Client: How does a binder grip a largely helical surface where small alanines and a few leucines lie among charged and polar side chains? That is the problem at this site on a bacterial ABC transporter.

The target sequence is: MPATPVLRVHRLTKTYASGSRTLTVLRDVSFAVAEGETCAIVGPSGSGKTTLLGLCAGLDDPTEGTVELCGIDLGPLSEDARAEVRNRYVGFVFQTFQLIPTLTALENVMVPAELRGETGVLDHARALLEQVGLGDRLDHYPAQLSGGEQQRVALARAFINRPTILFADEPTGNLDDETGTAIERLIFDLNRAAGTTLVIVTHDLDLARRTGRIIRLKGGRVVSDEPTAVSGAVQDEPVEEGPVEERSVAS

The starting nanobody, numbered sequentially rather than by an antibody scheme, is: EVQLLESGGGEVQPGGSLRLSCAASGFTISYYVMSWYRQAPGKQREWVSTILFSGTTKYAESVKGRFTISRDNAKNTLYLQMSSLRAEDTAVYYCARYKLLSGDFENPAGYDVWGQGTLVTVKP

Modelled complex:
């Protein structure tokens, strides 16, 4: 099927003023992500990957360049219009979960749909939480949940509005290895079940190799952008093609 | 009481059409990945079609262009519209609900709820 870009980034530059000096975090970044594609953005600490993800999701404005999300140029939009685009098209999963501590798991999942004024969302939120393994925890508050359980709530929340694209920022960075592996499996399975486009920001090359494409960021620049798969590759087995990328870059 | 109930099977001539229905109770069908499978006599259960959360559809190569999966959320019912039927389409057809973390839509082990099936016979 022909790939339709869900995300188009063109010559993106981000510069911050800090007192009397200027810090350029992203420098002339361009790439596009097709509908249904899974992609990892990797790089060392300070490479600009979290800044890039925030710009792609419409959470901040670039200094130069453009971001198109689901065919919509974010640049001319008001902040309210960008928030509407995010709420309609974007699911987001954070390293620190970002759950509202005064709301239950169920309530946390419902918030993005309630912001759209939707009714009947309770049954959908319950079904999502059941599917991610939290059917017995609907009324628990974040303080009552393990890190893995909190991330499962965050995943369910990310899918309540049936997003076109999911952004995940170091989604297992606060989790032990066994829990992190379970969350990774859930991310990819839920992505397949929802048919969404997936962009993961991570320093973990093993996680990155589970996506179909790896974009390497260094010093705010794209230094490589390569498919993970080799000829005849299968999306449901992200290992076995041997190292194409140097693993020493992710540390 | 989570249940799936297929109907609409029957005998048809080659080139004919049928629409299968799968009524769901105990859960809302649009919140789950749903599939059709079939089992011909003496053969293993074979994946036919899947509809994702989003409404995106997928088809086995053998039925692509001839079969259409759909759902009616108001009736909580999954459908399989079959056209240009051939003798090799003769089978018991099942609908099934995908279990998340099962990893593969095309593997029957990935499904936790099955209907009893409805027989489709395409006359030689």
């Amino acid at each position: 099927m022909p790939a339709t870009p869900v995300l188009r980034v063109h010559r993106l530059t981000k510069t911050y003023a800090s007192g009397s000096r200027t810090l350029t975090v992203l420098r002339d970044v361009s790439f596009a992500v097709a509908e249904g594609e899974t992609c990892a953005i990797v790089g060392p600490s300070g490479s600009g990957k979290t800044t890039l993800l925030g710009l792609c999701a419409g959470l901040d404005d670039p200094t130069e360049g453009t971001v198109e999300l689901c065919g919509i140029d974010l640049g001319p939009l008001s902040e309210d219009a960008r928030a509407e685009v995010r709420n309609r098209y974007v699911g987001f999963v954070f390293q620190t979960f970002q759950l509202i501590p005064t709301l239950t798991a169920l309530e946390n999942v419902m918030v993005p749909a309630e912001l759209r004024g939707e009714t009947g969302v309770l049954d959908h939120a319950r079904a999502l939480l059941e599917q991610v393994g939290l059917g017995d925890r609907l009324d628990h508050y974040p303080a009552q949940l393990s890190g893995g359980e909190q991330q499962r709530v965050a995943l369910a929340r990310a899918f309540i509005n049936r997003p076109t694209i999911l952004f995940a920022d170091e989604p297992t960075g606060n989790l032990d290895d066994e829990t992190g592996t379970a969350i990774e499996r859930l991310i990819f399975d839920l992505n397949r079940a929802a048919g969404t486009t997936l962009v993961i920001v991570t320093h973990d090359l093993d996680l990155a190799r589970r996506t179909g494409r790896i974009i390497r960021l260094k010093g705010g620049r794209v230094v490589s952008d390569e498919p993970t798969a080799v000829s005849g590759a299968v999306q449901d087995e992200p290992v076995e093609e041997g190292p194409v990328e140097e693993r020493s870059v992710a540390s | 009481e989570v249940q799936l109930l297929e109907s609409g099977g029957g005998e048809v001539q080659p080139g004919g059409s049928l629409r299968l229905s799968c009524a769901a109770s105990g859960f809302t069908i649009s919140y789950y990945v749903m599939s059709w499978y079939r089992q011909a006599p003496g053969k293993q259960r074979e994946w036919v079609s899947t509809i994702l959360f989003s409404g995106t559809t997928k088809y086995a190569e053998s039925v692509k262009g001839r079969f259409t999966i759909s759902r009616d959320n108001a009736k909580n019912t999954l459908y399989l519209q079959m056209s240009s039927l051939r003798a090799e389409d003769t089978a018991v057809y099942y609908c099934a609900r995908y279990k998340l973390l099962s990893g593969d839509f095309e593997n029957p082990a990935g499904y936790d709820v099955w209907g009893q099936g409805t027989l489709v016979t395409v006359k030689p």

Consultant: It has to cover the nonpolar patches while leaving polar groups with partners or water. Every structure and outcome here is a computed prediction, not a measurement.

Client: The first round makes the binder swaps Tyr31Arg and Phe105Met. In CDR1, Tyr31 lies against the target's Asp123, His124 and Ala127, its backbone hydrogen-bonded to Gln131. In CDR3, Phe105 rests on target Arg192.

Consultant: The pair ranks far below the start, with no reliable binding pose. Losing two broad aromatic faces may be responsible, but their effects can't be separated.

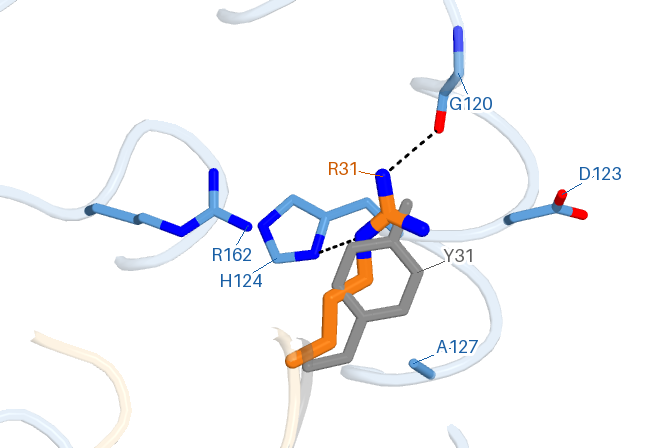
Tyr31Arg, with the old side chain gray, the new one orange, and target residues including Asp123, His124 and Ala127 blue. Each close-up shows one of several predicted models, with close polar atoms joined by dashes; the text follows the consensus of the predictions, so the two can differ.

Client: What about Tyr31Phe, at that same patch, with Thr57Ile in CDR2, where the threonine has no lasting target contact?

Consultant: That comes out far behind in the prediction. Phe31 keeps the tyrosine's contacts, Ile57 gains none, and binder Leu100 loses touch with target Asp189. The contacts don't explain so large a drop.

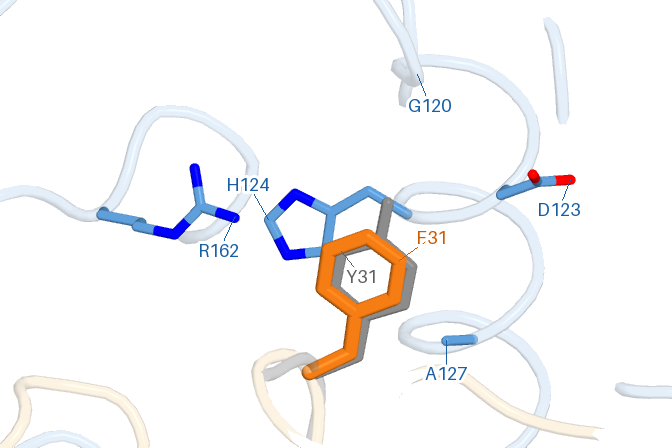
Tyr31Phe beside the target's Gly120, Asp123, His124 and Ala127.

Client: And Tyr98Ala alone? This CDR3 tyrosine leans on target Asp189 and hydrogen-bonds to it.

Consultant: It is a much poorer predicted binder than the start and can't be placed with confidence. Alanine has neither ring nor hydroxyl, so it probably gives up both the bond and some support for the loop.

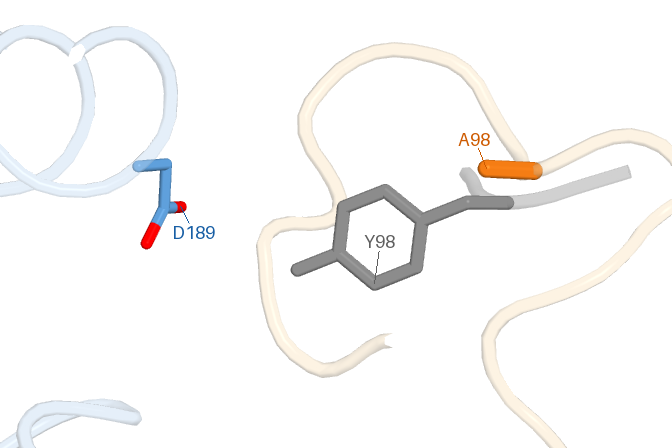
Tyr98Ala with target Asp189.

Client: Next is Tyr32Arg in CDR1, where the ring covers the target's Ala127 and Gln131.

Consultant: By the score it is far inferior to the start, and no dependable pose emerges. A flexible, charged side chain is likely a poor substitute for a flat ring on this helix, even with target Glu130 nearby.

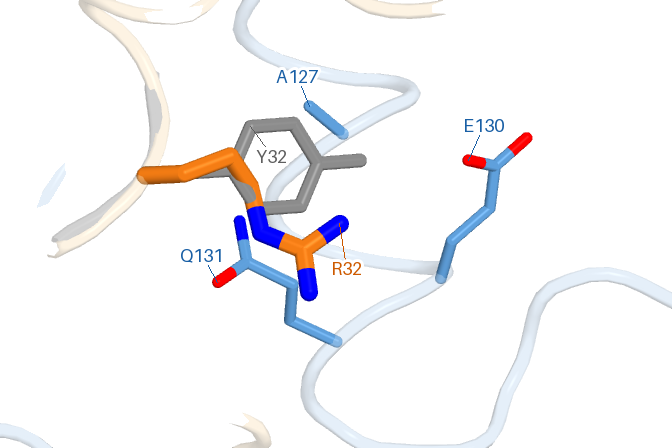
Tyr32Arg by the target's Ala127, Glu130 and Gln131.

Client: Suppose that position gets Tyr32Phe, along with Leu100Val. In CDR3, Leu100 nestles among the target's Gln131, Leu186, Asp189 and Leu190.

Consultant: This ranks far lower than the start. Phe32 holds the same contacts, and Val100 keeps all but Leu186. The smaller valine may underfill the space, or the missing hydroxyl may matter.

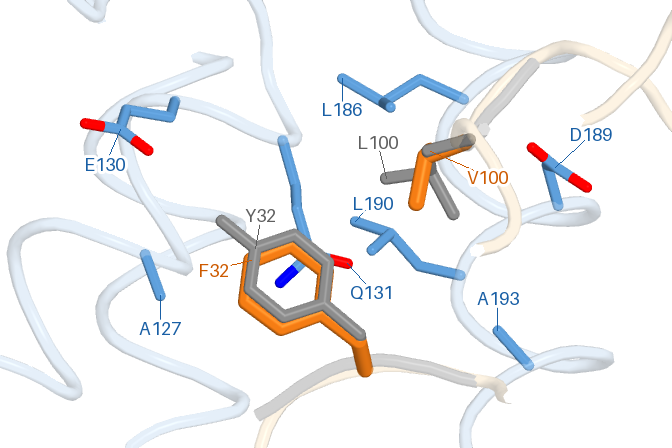
Leu100Val and Tyr32Phe amid the target's Ala127, Gln131, Leu186, Asp189 and Leu190.

Client: How does Phe53Ile fare? This CDR2 ring touches the target's Gln131, Ala193 and Ala194, and its backbone bonds to that of Ala193.

Consultant: It comes out behind the start in the prediction. Ile53 retains the bond and contact with Ala193 but loses Gln131 and Ala194. A side chain that branches right beside the backbone may fit awkwardly here.

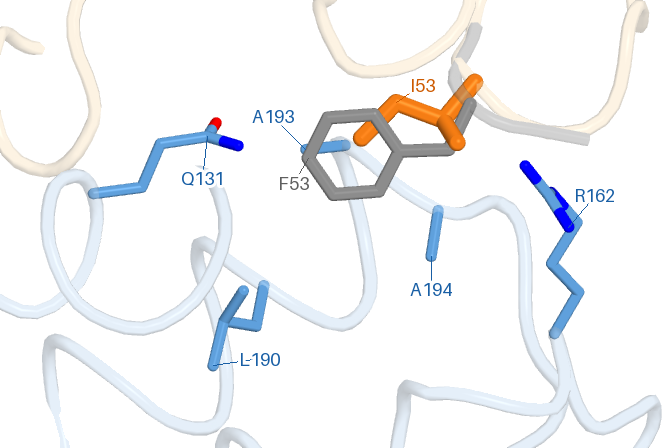
Phe53Ile near the target's Gln131, Ala193 and Ala194.

Client: Now Tyr32Arg with Tyr98Asp, replacing the ring on target Ala127 and Gln131 and the ring on target Asp189?

Consultant: The result is a far poorer predicted binder than the start, with no trustworthy pose. Tyr32Arg did that alone, so Asp98's share is unknown, though its negative charge could repel Asp189.

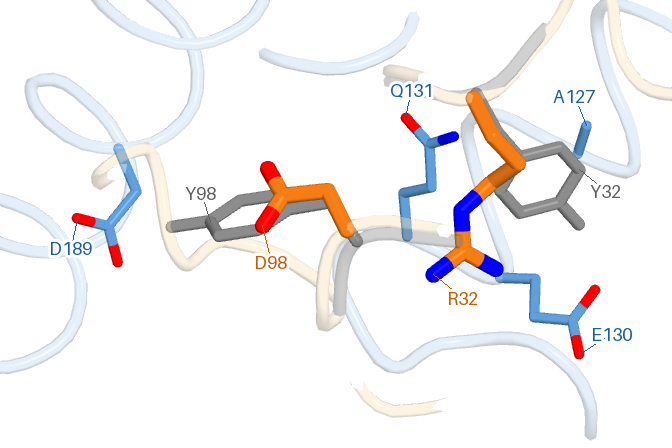
Tyr32Arg and Tyr98Asp with the target's Ala127, Glu130, Gln131 and Asp189.

Client: Then come Phe53Val and Leu100Gln. Both old residues touch target Gln131, with Phe53 also on the alanine pair and Leu100 on Leu186, Asp189 and Leu190.

Consultant: They rank far lower, so the start remains the best design so far. The pose is uncertain. Valine may be too short and branched, and glutamine's amide could be costly to bury beside leucines.

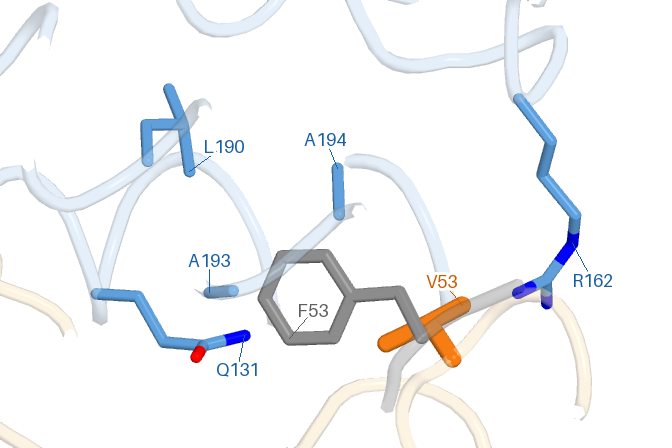
Phe53Val, laid onto the earlier design's pose, near the target's Gln131, Ala193 and Ala194.

Client: What of Ser54Asn with Leu100Ile? Ser54 in CDR2 only grazes target Ala194, while Leu100 sits among Gln131, Leu186, Asp189 and Leu190.

Consultant: This ranks higher than the start, and both swaps carry forward. Asn54 lies against target Ala194 and Gly195 and hydrogen-bonds to their backbone. Ile100 keeps only Gln131 and Leu190, and binder Tyr98 gains a bond to target Arg192. The amide reaching exposed backbone at the helix end is a plausible cause, though neither swap is tested alone.

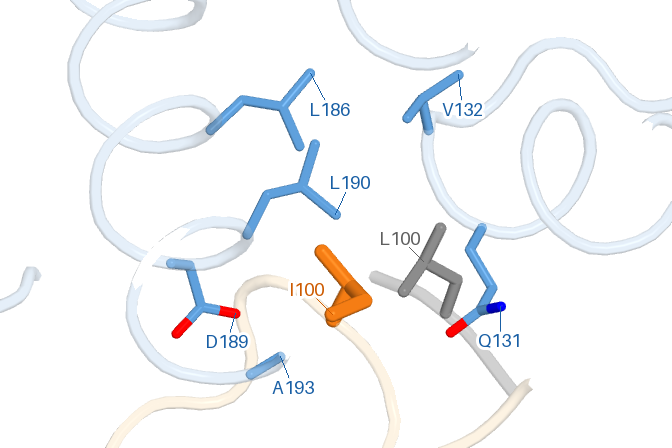
Leu100Ile among the target's Gln131, Leu186, Asp189 and Leu190.

Client: On that design, take Phe53Leu and Gly110Ser. Phe53 now touches target Ala193 and Ala194, its backbone bonding to Arg162 and Ala193. Gly110 in CDR3 has no regular target partner.

Consultant: The pair is superior by the score and becomes the best design so far. Leu53 keeps both alanines and the Ala193 bond but not the Arg162 bond, and binder Leu52 eases off Ala193. Ser110 makes no steady contact. Leucine, branching farther out than isoleucine or valine, may suit the spot, but the contacts don't account for the gain.

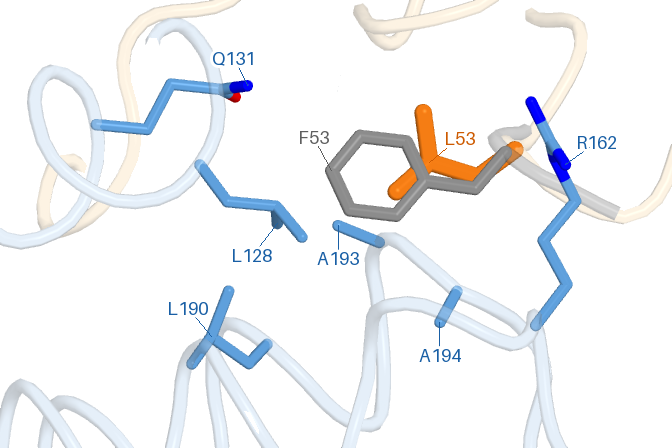
Phe53Leu with the target's Arg162, Ala193 and Ala194.

Client: And Tyr31Gln with Tyr98Asn? Tyr31 still covers the target's Asp123, His124 and Ala127, and Tyr98 bonds to Asp189.

Consultant: The prediction puts this far behind the best design so far, without a reliable pose. Amides can hydrogen-bond, but presumably can't replace the rings' broad surfaces.

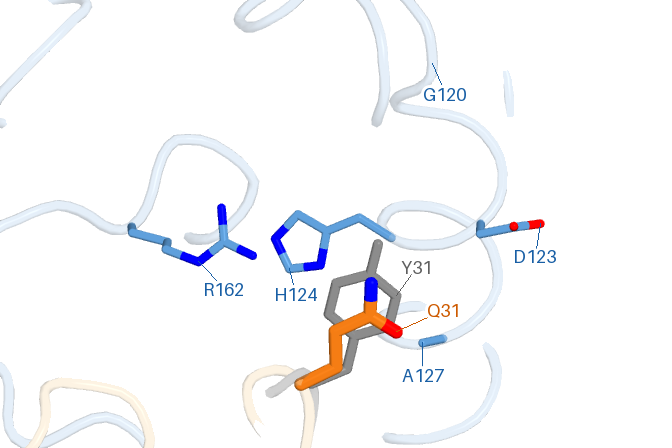
Tyr31Gln facing the target's Asp123, His124 and Ala127.

Client: In CDR2, consider Leu52Tyr and Asn54His. Leu52 just brushes the target's Arg192, Ala193 and Gly195, while Asn54 bonds to the backbone of Ala194 and Gly195.

Consultant: That is far inferior by the score. The pose shifts, binder Tyr52 and Phe105 settle against Ala193, and His54 keeps the Ala194 bond but loses the one to Gly195. The bulkier rings may crowd the helix end.

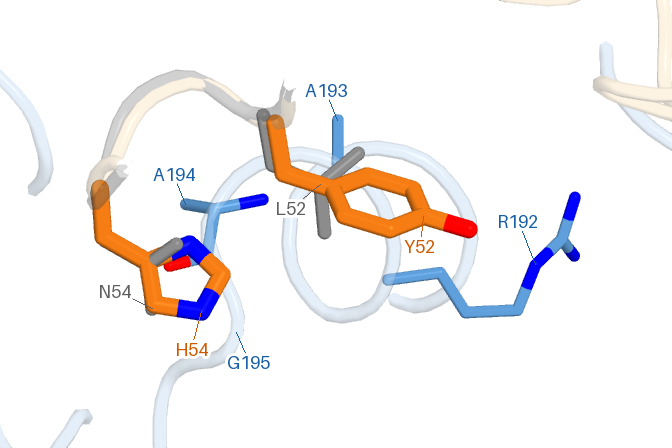
Asn54His and Leu52Tyr along the target's Arg192, Ala193, Ala194 and Gly195.

Client: How about Tyr98Met and Asp104Ser in CDR3? Tyr98 bonds to target Asp189, and Asp104 skims target Arg192.

Consultant: They rank far below the best design so far. Neither new residue holds a target contact. Binder Leu101 loses its contact with Arg185 and its bond to Asp189 while gaining Gln131, and binder Leu52 regains Ala193. Given Tyr98Ala, the missing tyrosine is the likelier cause.

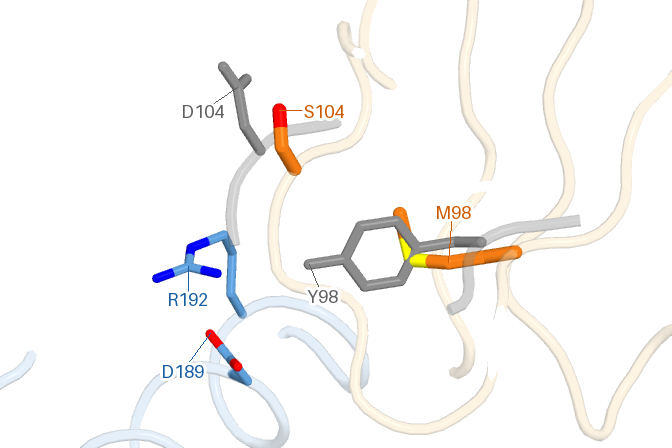
Tyr98Met and Asp104Ser by the target's Asp189 and Arg192.

Client: And Ser102Gly, where the CDR3 serine lightly touches target Asp189?

Consultant: It is a better predicted binder, and the swap stays. Gly102's backbone bonds to Asp189, while binder Leu101 loses its own bond there and its contacts with Arg185 and Leu186. Binder Ile100 gains Asp189 and Ala193, and the backbone of binder Ser30 bonds to target Arg162. Glycine's flexibility probably lets the loop reseat.

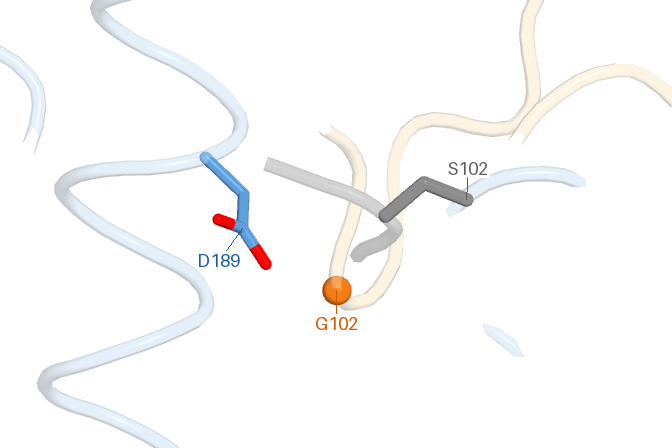
Ser102Gly next to target Asp189.

Client: Which design is best overall?

Consultant: The one carrying Phe53Leu, Ser54Asn, Leu100Ile, Ser102Gly and Gly110Ser. It ranks far higher than the start, and its interface is confidently predicted.

Its sequence is: EVQLLESGGGEVQPGGSLRLSCAASGFTISYYVMSWYRQAPGKQREWVSTILLNGTTKYAESVKGRFTISRDNAKNTLYLQMSSLRAEDTAVYYCARYKILGGDFENPASYDVWGQGTLVTVKP

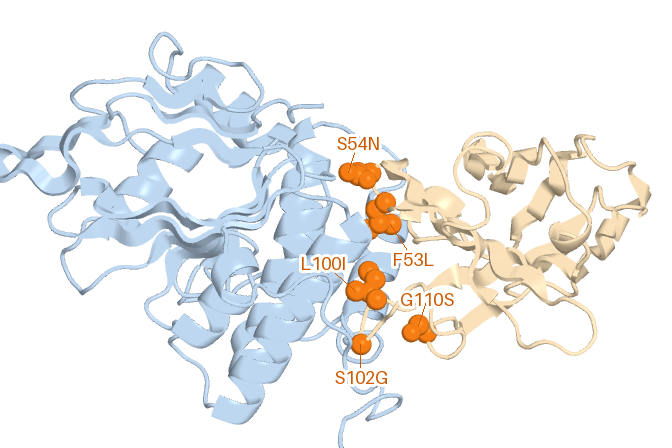
The final complex, with the target pale blue, the binder pale orange and the side chains that differ from the start as orange spheres.

Client: So what does this target want from a binder?

Consultant: The predictions favor tyrosines at binder positions 31 and 32, against the helix bearing Ala127. They also favor Tyr98, although it has no steady target contact in the final model and may partly serve to shape CDR3.

Around target Leu190 and Ala193, they favor medium-sized nonpolar side chains, the binder's Leu53 and Ile100, with Val33 alongside and Phe105 over Arg192. The hydrogen bonds rely on backbone: binder Asn54 reaches that of Ala194 and Gly195, while binder Gly102 and Gly103 offer theirs to Asp189 and Arg192.

They disfavor replacing those tyrosines and putting isoleucine at 53. On the weaker evidence of paired swaps, they also disfavor valine at 53, valine or glutamine at 100, and bulky rings at 52 and 54.